Biochemist: The target is eukaryotic large ribosomal subunit protein eL38: MNRIEEIKDFLLTARRKDAKSVKIKKNKNNVKFKVRCSKYLYTLVITDKEKAEKLKQSLPPGDLEEQKALVCSRLV

The starting antibody Fv, numbered sequentially along each chain, is: VH: EVQLVQSGAEVKKPGASVKVSCKASGYNFAGHMMHWVRQAPGQGLEWIGYIIPFVGEATYRRKFQGRVTMTADTSTSTVYMELSSLRSEDTAVYYCAREYRPSLRGLILDYWGQGTLVTVSS VL: DVQVTQSPSSLSASVGDRVTITCRSSQSLDSGYGYSTLSWYLHKPGKAPQLLIYEISNRASGVPDRFSGSGSGTDFTLTISSLQPEDFATYYCQQEDGFLQTFGQGTKVEIK

Here is the predicted structure of the unmutated complex.
């Protein structure tokens, strides 16, 4: 999994010709933003939830898939 | 309704600095990049750079690096552009413009401020 | 940095004429891995610039059908199919490349 360290670099990656979608996964201690490109899935991890919400708002809503964290206890 | 309202005209001497403000309303200010573009008399539009308000990071065209600083105050929904070491060539109308992307692939500057005339004269 | 050159620098035309403005980039929009695109803006004296065309050929909201954009690679065209009196303005192409923005020098359209 290819990790992106900075918000600016994530935004640049999401604007690549081969970028297809952005997925958002909210976890207990962080929020993960994942951009699917043709070859790789690039991931930005944000621990500041306010910054994560503002980044979400900066992305086009039509290309955004938001996911909640899976709760394994439901599988038992 | 989206609005970008800029500060008033300024007259400066060479070597001084100017700080132009751009107050946004009618949209999620923090979630959109803000660009600055200028037009000198008799010249075309010249892009200066942009700022990401919720991060506070800016990118500048190389020509302006070292002389321009962009900042944002999310509590007042205001972006600032400061240009230092002014020269007569910096006389121009300065515009702020909101970035909007209708998809991952598109970029547009869909709303513009009214412009701020900065005159640099001895 | 990308250079963007418009042709002509100015023109004069009659109401009803077909007007074509070209924009040539020093760097192909198809080069590199970053998304790059071309837009057209209208600028009238005393007013802020106004978006006309984005992503080469898409008209912005409220832009009349007489405006169209086309092109690929390094060569792009704005066409006004039937010039109207309100179309007196300076037109700019603008290229996004690697998240930098470059405007052409502009084309001034004067109506007789």
């Amino acid at each position: 999994m290819n990790r992106i360290e900075e918000i600016k670099d994530f935004l640049l990656t999401a604007r690549r010709k081969d970028a297809k979608s952005v997925k958002i996964k909210k976890n207990k201690n962080n929020v993960k933003f994942k951009v699917r490109c043709s070859k790789y899935l690039y991931t930005l991890v944000i621990t500041d939830k306010e910054k994560a919400e503002k980044l979400k708002q900066s992305l086009p809503p039509g290309d955004l898939e938001e996911q909640k964290a899976l709760v394994c206890s439901r599988l038992v | 309704e989206v609005q970008l309202v800029q500060s008033g005209a300024e007259v400066k001497k060479p070597g001084a600095s100017v700080k132009v403000s751009c107050k946004a309303s009618g949209y999620n200010f923090a979630g959109h990049m803000m660009h600055w573009v200028r037009q000198a008399p008799g010249q075309g539009l010249e892009w200066i750079g942009y700022i990401i308000p919720f991060v506070g990071e800016a990118t500048y065209r190389r020509k302006f690096q070292g002389r321009v600083t962009m900042t944002a105050d999310t509590s007042t929904s205001t972006v600032y552009m400061e240009l230092s070491s002014l020269r007569s060539e910096d006389t121009a109308v300065y515009y702020c413009a909101r970035e909007y992307r209708p998809s991952l692939r598109g970029l547009i500057l869909d709303y513009w401020g009214q412009g701020t005339l900065v005159t640099v004269s001895s | 940095d990308v250079q963007v050159t418009q042709s002509p620098s100015s023109l004069s035309a009659s109401v009803g004429d077909r007007v074509t403005i070209t924009c040539r980039s020093s760097q192909s929009l198809d080069s590199g891995y970053g998304y790059s695109t071309l837009s057209w803006y209208l600028h009238k004296p005393g007013k802020a610039p106004q978006l006309l065309i984005y992503e080469i050929s898409n008209r912005a909201s409220g832009v009349p059908d007489r405006f169209s954009g086309s092109g690929s690679g390094t060569d792009f065209t704005l066409t006004i199919s039937s010039l109207q009196p309100e179309d007196f303005a300076t037109y700019y192409c603008q290229q996004e490349d690697g998240f930098l923005q470059t405007f052409g020098q502009g084309t001034k359209v004067e109506i007789k």

Structural biologist: Every structure and binding outcome here is computed rather than measured.

Biochemist: Heavy Ala30 rests against target Lys54. Is A30W a good idea or a bad idea for binding?

Structural biologist: Neither, really. Predicted binding holds steady. Tryptophan meets the same lysine and finds no other partner, so its bulk seems to add nothing. Alanine stays.

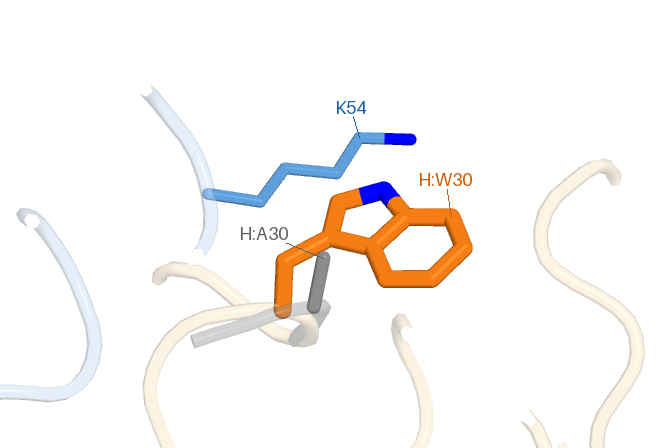
Heavy A30W beside target Lys54, with the old side chain gray, the new one orange and the target blue. In every panel, a dashed line is a polar contact in that particular model; the text goes by what most predictions agree on, which may be fewer bonds.

Biochemist: Heavy Pro102 just grazes target Pro60. Would P102W make a stronger or weaker binder?

Structural biologist: Far weaker, by prediction, so proline stays. The mutant has no reliable pose to interpret. Perhaps CDR-H3 needs proline's rigidity, or lacks room for tryptophan.

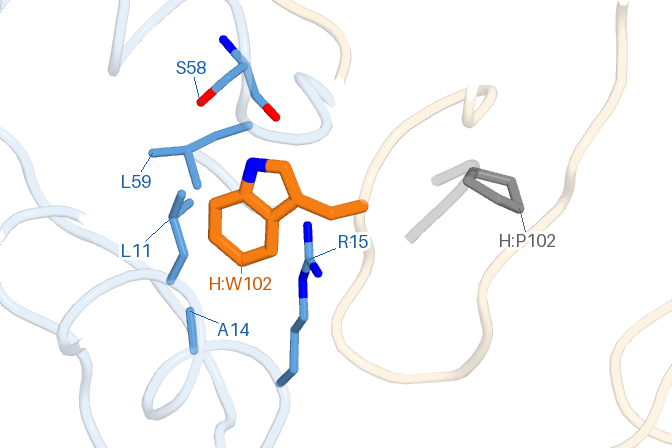
Heavy P102W overlaid on the earlier pose, near target Leu11, Arg15, Ser58 and Leu59.

Biochemist: Heavy Phe54 in CDR-H2 nestles against target Ile7, Lys54 and Leu55. What does F54D do to the strength of the complex?

Structural biologist: It is predicted to weaken it greatly, and is dropped. The mutant cannot be placed with confidence. A small, charged carboxylate is probably a poor substitute for a ring among nonpolar side chains.

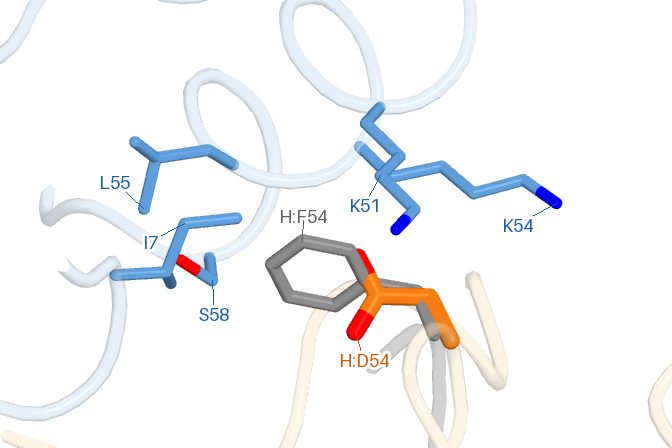
Heavy F54D overlaid on the earlier pose, near target Ile7, Lys51, Lys54 and Leu55.

Biochemist: Light Phe99 in CDR-L3 lies against target Leu12 and Arg15. Is F99I worth it?

Structural biologist: Not for binding; no real change is expected. Isoleucine keeps Leu12 but lets go of Arg15, suggesting that covering the leucine is enough to match phenylalanine. The baseline is unchanged.

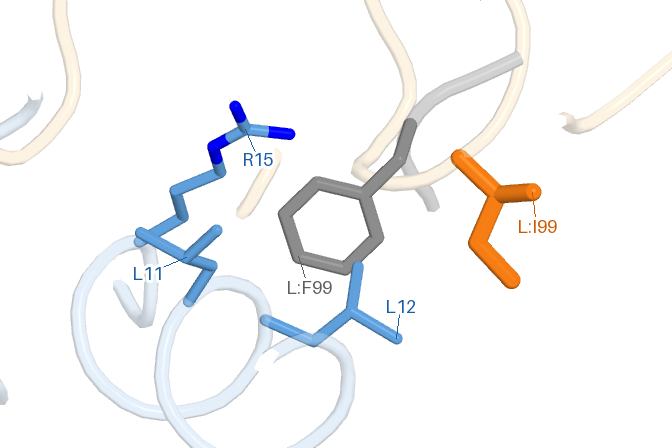
Light F99I with target Leu11, Leu12 and Arg15.

Biochemist: Suppose that same ring on Leu12 and Arg15 gains a hydroxyl, through light F99Y. Would that be an upgrade?

Structural biologist: Yes, a predicted upgrade, and it becomes the baseline. Tyrosine touches target Lys8 and Leu12. Elsewhere, heavy Arg105 gains a backbone hydrogen bond to target Arg15, light Asp30 a salt bridge with target Lys17, and light Tyr35 contact with Leu12. A polar-tipped ring may suit this border between greasy and charged surface, helping nearby loops settle.

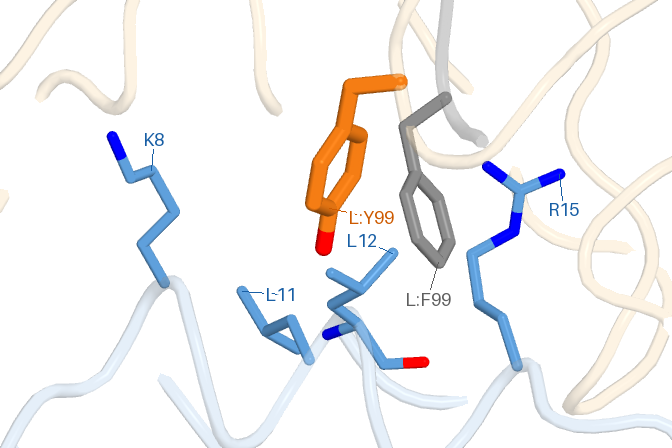
Light F99Y with target Lys8, Leu11, Leu12 and Arg15.

Biochemist: Heavy Gly31 in CDR-H1 hardly reaches target Lys54, Gln57 and Ser58. Is G31I a good idea or a bad one?

Structural biologist: A good idea: predicted affinity rises, and the edit joins the baseline. Isoleucine packs against all three, probably filling space that glycine leaves along this helix. Heavy Arg105 also gains a hydrogen bond to the target Arg16 backbone and light Tyr99 reaches target Arg15, while heavy Leu104 loses target Ser21.

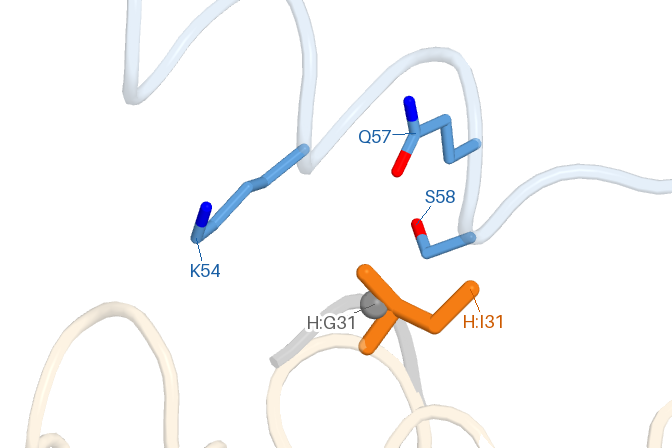
Heavy G31I with target Lys54, Gln57 and Ser58.

Biochemist: Heavy Leu104 contacts target Val22 and Asp63, and its backbone hydrogen-bonds to that aspartate. Would you call the L104N mutant stronger or weaker?

Structural biologist: Much weaker in the predictions, so leucine stays. No trustworthy pose emerges, but asparagine is similar in size and polar, which suggests that this spot needs hydrophobic surface.

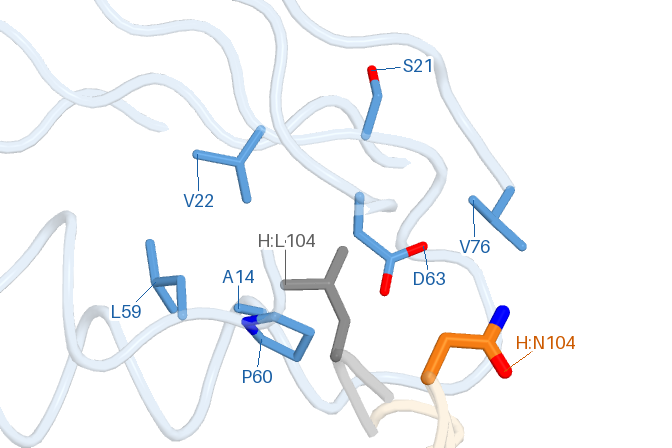
Heavy L104N overlaid on the earlier pose, near target Val22, Leu59, Pro60 and Asp63.

Biochemist: Heavy Arg105 lies along target Arg15 and Lys17, hydrogen-bonding to Arg15 through its own backbone and to the backbones of target Arg16 and Ala19. What does R105H do to the complex's strength?

Structural biologist: Nothing notable, as modelled, and arginine stays. Histidine keeps only the Lys17 contact. Light Tyr33 loses its backbone bond to Lys17 and light Tyr99 loses target Leu11 and Arg15, while heavy Leu104 regains target Ser21. The contacts don't explain why those losses cost so little.

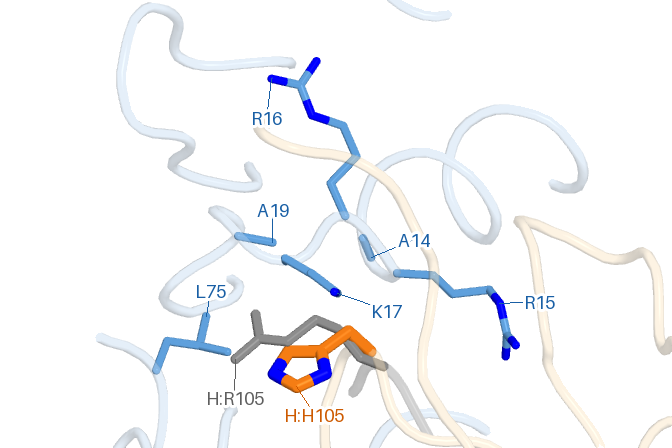
Heavy R105H with target Arg15, Arg16, Lys17 and Ala19.

Biochemist: Heavy Ala30 still sits against target Lys54. Is A30W worth it on the present baseline?

Structural biologist: Probably not; binding is now predicted to fall, so alanine remains. Tryptophan again touches only Lys54, which offers no explanation. Possibly the neighboring heavy Ile31 leaves less room for it, though the baseline has also acquired light Tyr99.

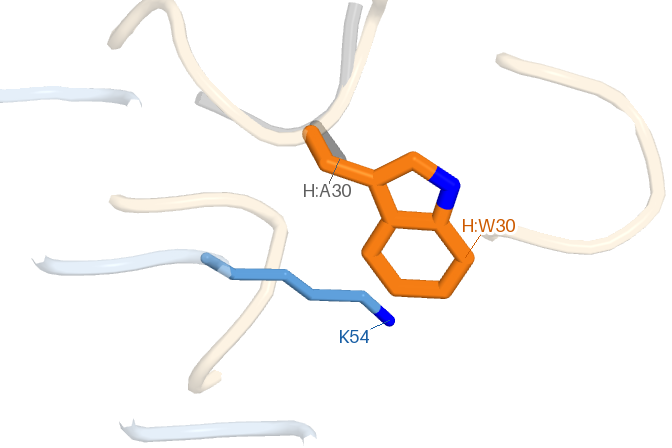
Heavy A30W beside target Lys54.

Biochemist: Heavy Ser103 brushes target Pro60 and Asp63. Suppose someone swaps in S103Y. Is that an upgrade?

Structural biologist: No, a predicted downgrade, and serine stays. Tyrosine finds no lasting partner. Heavy Arg105 loses its bonds to the target Arg16 and Ala19 backbones, and light Tyr99 loses target Leu11. The ring may disturb CDR-H3 while offering nothing in return.

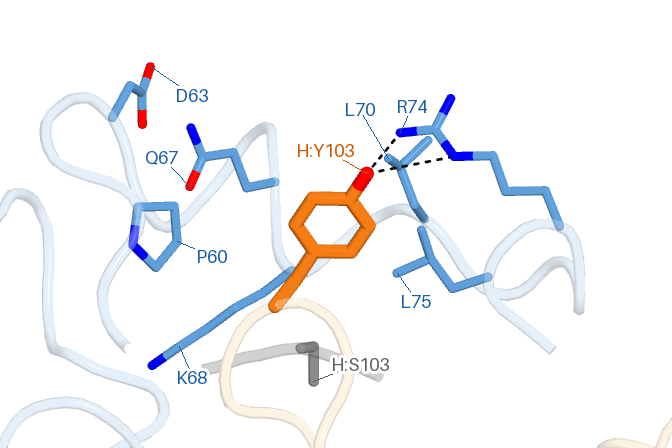
Heavy S103Y with target residues including Pro60, Asp63 and Gln67.

Biochemist: Back to heavy Leu104, on target Val22 and Asp63. L104Y: good idea or bad?

Structural biologist: Neither; computed binding is about level, so leucine is retained. Tyrosine keeps Val22 and trades Asp63 for target Leu59 and Pro60. Heavy Val55 reaches target Lys51 and heavy Glu57 bonds to the target Lys8 backbone, but heavy Arg105 loses target Ala19 and light Tyr99 loses target Arg15. Set beside asparagine, this suggests that nonpolar bulk matters more than exact shape.

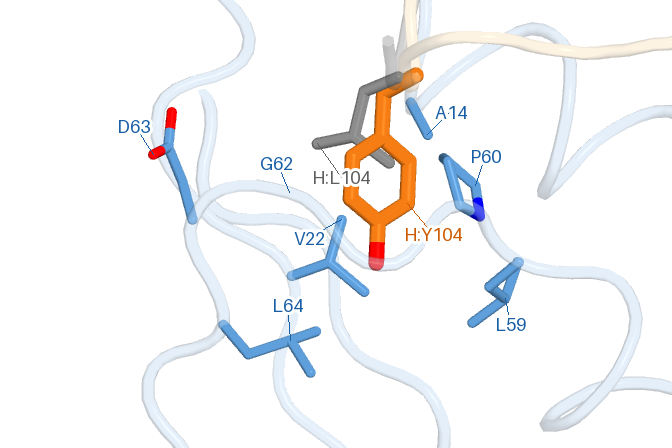
Heavy L104Y with target Val22, Leu59, Pro60 and Asp63.

Biochemist: Heavy Phe54 now touches target Ile7, Lys51, Lys54 and Leu55. With F54L, is the binder stronger or weaker?

Structural biologist: Far weaker, the prediction says, and phenylalanine stays. The mutant has no dependable pose. Being hydrophobic seems insufficient here; the broad, flat ring probably spans the nonpolar residues and lysine stems better than leucine can.

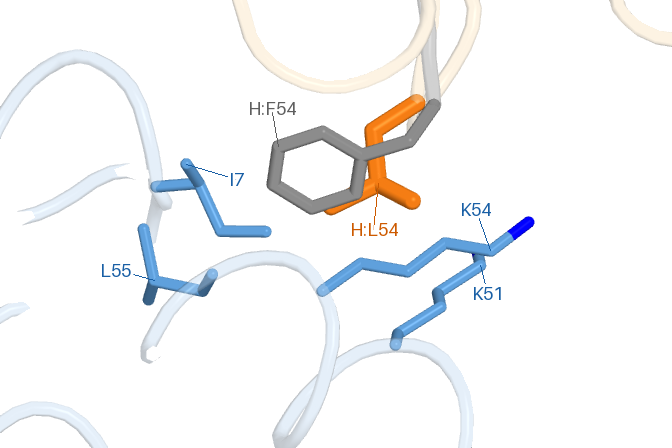
Heavy F54L with target Ile7, Lys51, Lys54 and Leu55.

Biochemist: Light Gly34 in CDR-L1 only skims target Lys17. What does G34Y do to the complex?

Structural biologist: It is predicted to strengthen it, and is carried into the baseline. Tyrosine lies across target Leu12, Arg15 and Arg16, plausibly because an aromatic face suits both leucine and arginine. Heavy Val55 gains target Lys51, and heavy Glu57 hydrogen-bonds to the target Ile7 and Lys8 backbones. Heavy Arg105 gives up its packing against Arg15 and its bond to Arg16.

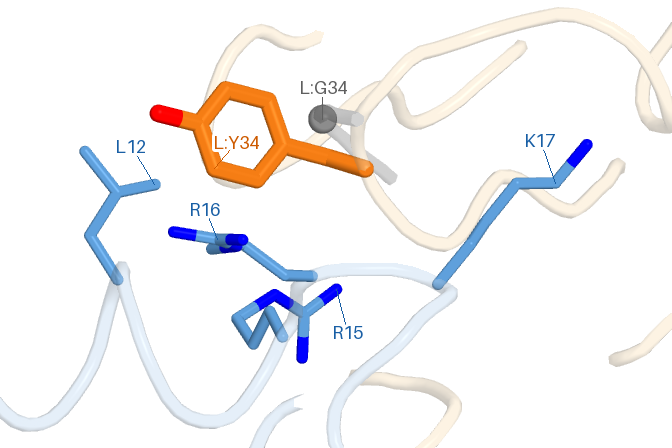
Light G34Y with target Leu12, Arg15, Arg16 and Lys17.

Biochemist: On this baseline, heavy Phe54 still meets target Ile7, Lys51, Lys54 and Leu55. Is F54L worth it here?

Structural biologist: Probably not; binding is expected to fall, though less steeply than before, and the edit is left out. Leucine holds the lysines and Leu55 but misses Ile7, supporting the idea that the ring's reach matters. Heavy Glu57 also stops packing against target Lys8. Heavy Met33 gains target Leu11 and heavy Arg101 escapes the like charge of target Arg15, apparently without making up the loss.

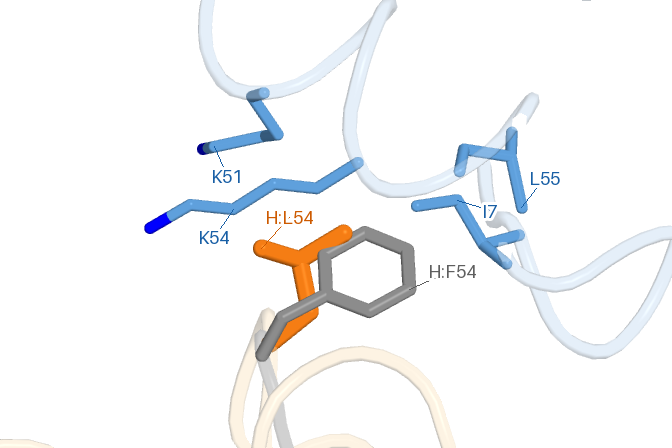
Heavy F54L among target Ile7, Lys51, Lys54 and Leu55.

Biochemist: Light Tyr35 makes a backbone-to-backbone hydrogen bond with target Arg15. Would swapping in Y35E be an upgrade?

Structural biologist: No, more of a wash in predicted binding, so tyrosine stays. Glutamate keeps that bond, adds another from its backbone to Arg15, and touches Arg15 and target Lys17 without forming a salt bridge. This position may work mainly through its backbone.

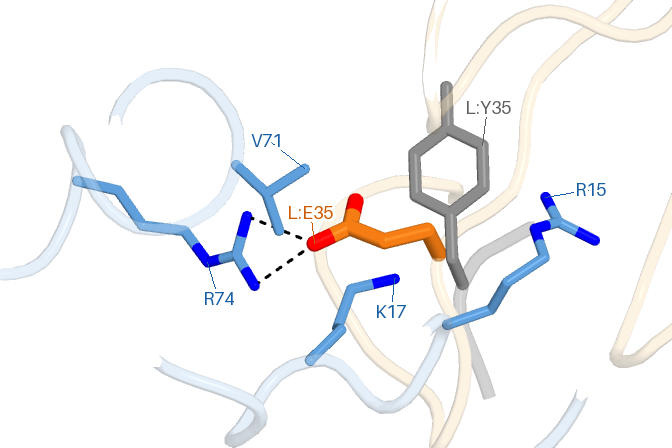
Light Y35E with target Arg15, Lys17, Val71 and Arg74.

Biochemist: Which design comes out best overall?

Structural biologist: The one carrying light F99Y, heavy G31I and light G34Y. It has a confidently modelled interface and is predicted to bind far better than the start: VH: EVQLVQSGAEVKKPGASVKVSCKASGYNFAIHMMHWVRQAPGQGLEWIGYIIPFVGEATYRRKFQGRVTMTADTSTSTVYMELSSLRSEDTAVYYCAREYRPSLRGLILDYWGQGTLVTVSS VL: DVQVTQSPSSLSASVGDRVTITCRSSQSLDSGYYYSTLSWYLHKPGKAPQLLIYEISNRASGVPDRFSGSGSGTDFTLTISSLQPEDFATYYCQQEDGYLQTFGQGTKVEIK

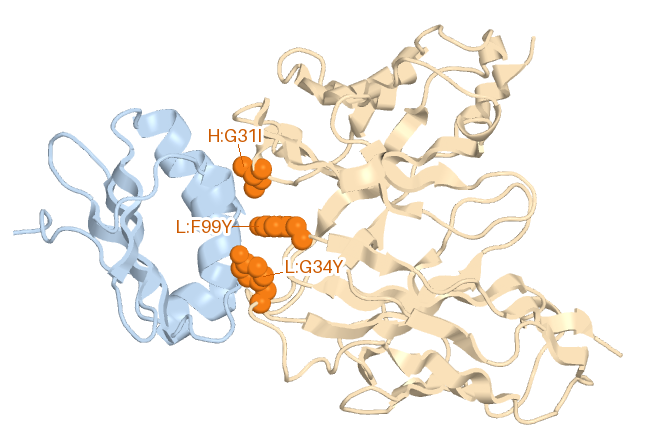
The whole final complex, with the target pale blue, the binder pale orange and the side chains changed from the start as orange spheres.

Biochemist: So what does this target want from a binder?

Structural biologist: The predictions favor packing against its helices, including their lysine and arginine side chains. Heavy position 54 wants phenylalanine, spanning target Ile7 and Leu55. Heavy 104 needs a substantial, largely nonpolar side chain against target Val22, with leucine or tyrosine serving. Two glycines at the target's surface reward filling: isoleucine at heavy 31 beside target Lys54, Gln57 and Ser58, and tyrosine at light 34 over target Leu12, Arg15 and Arg16. Light 99 prefers tyrosine on that same leucine, while heavy 105 and light 35 appear more forgiving.

The predictions disfavor aspartate or leucine at heavy 54, a small polar residue at heavy 104, and large rings at heavy 102 or 103. Tryptophan at heavy 30 is also best avoided: it is neutral in the starting design and costly in a later one, so an edit's effect can depend on the edits already in place.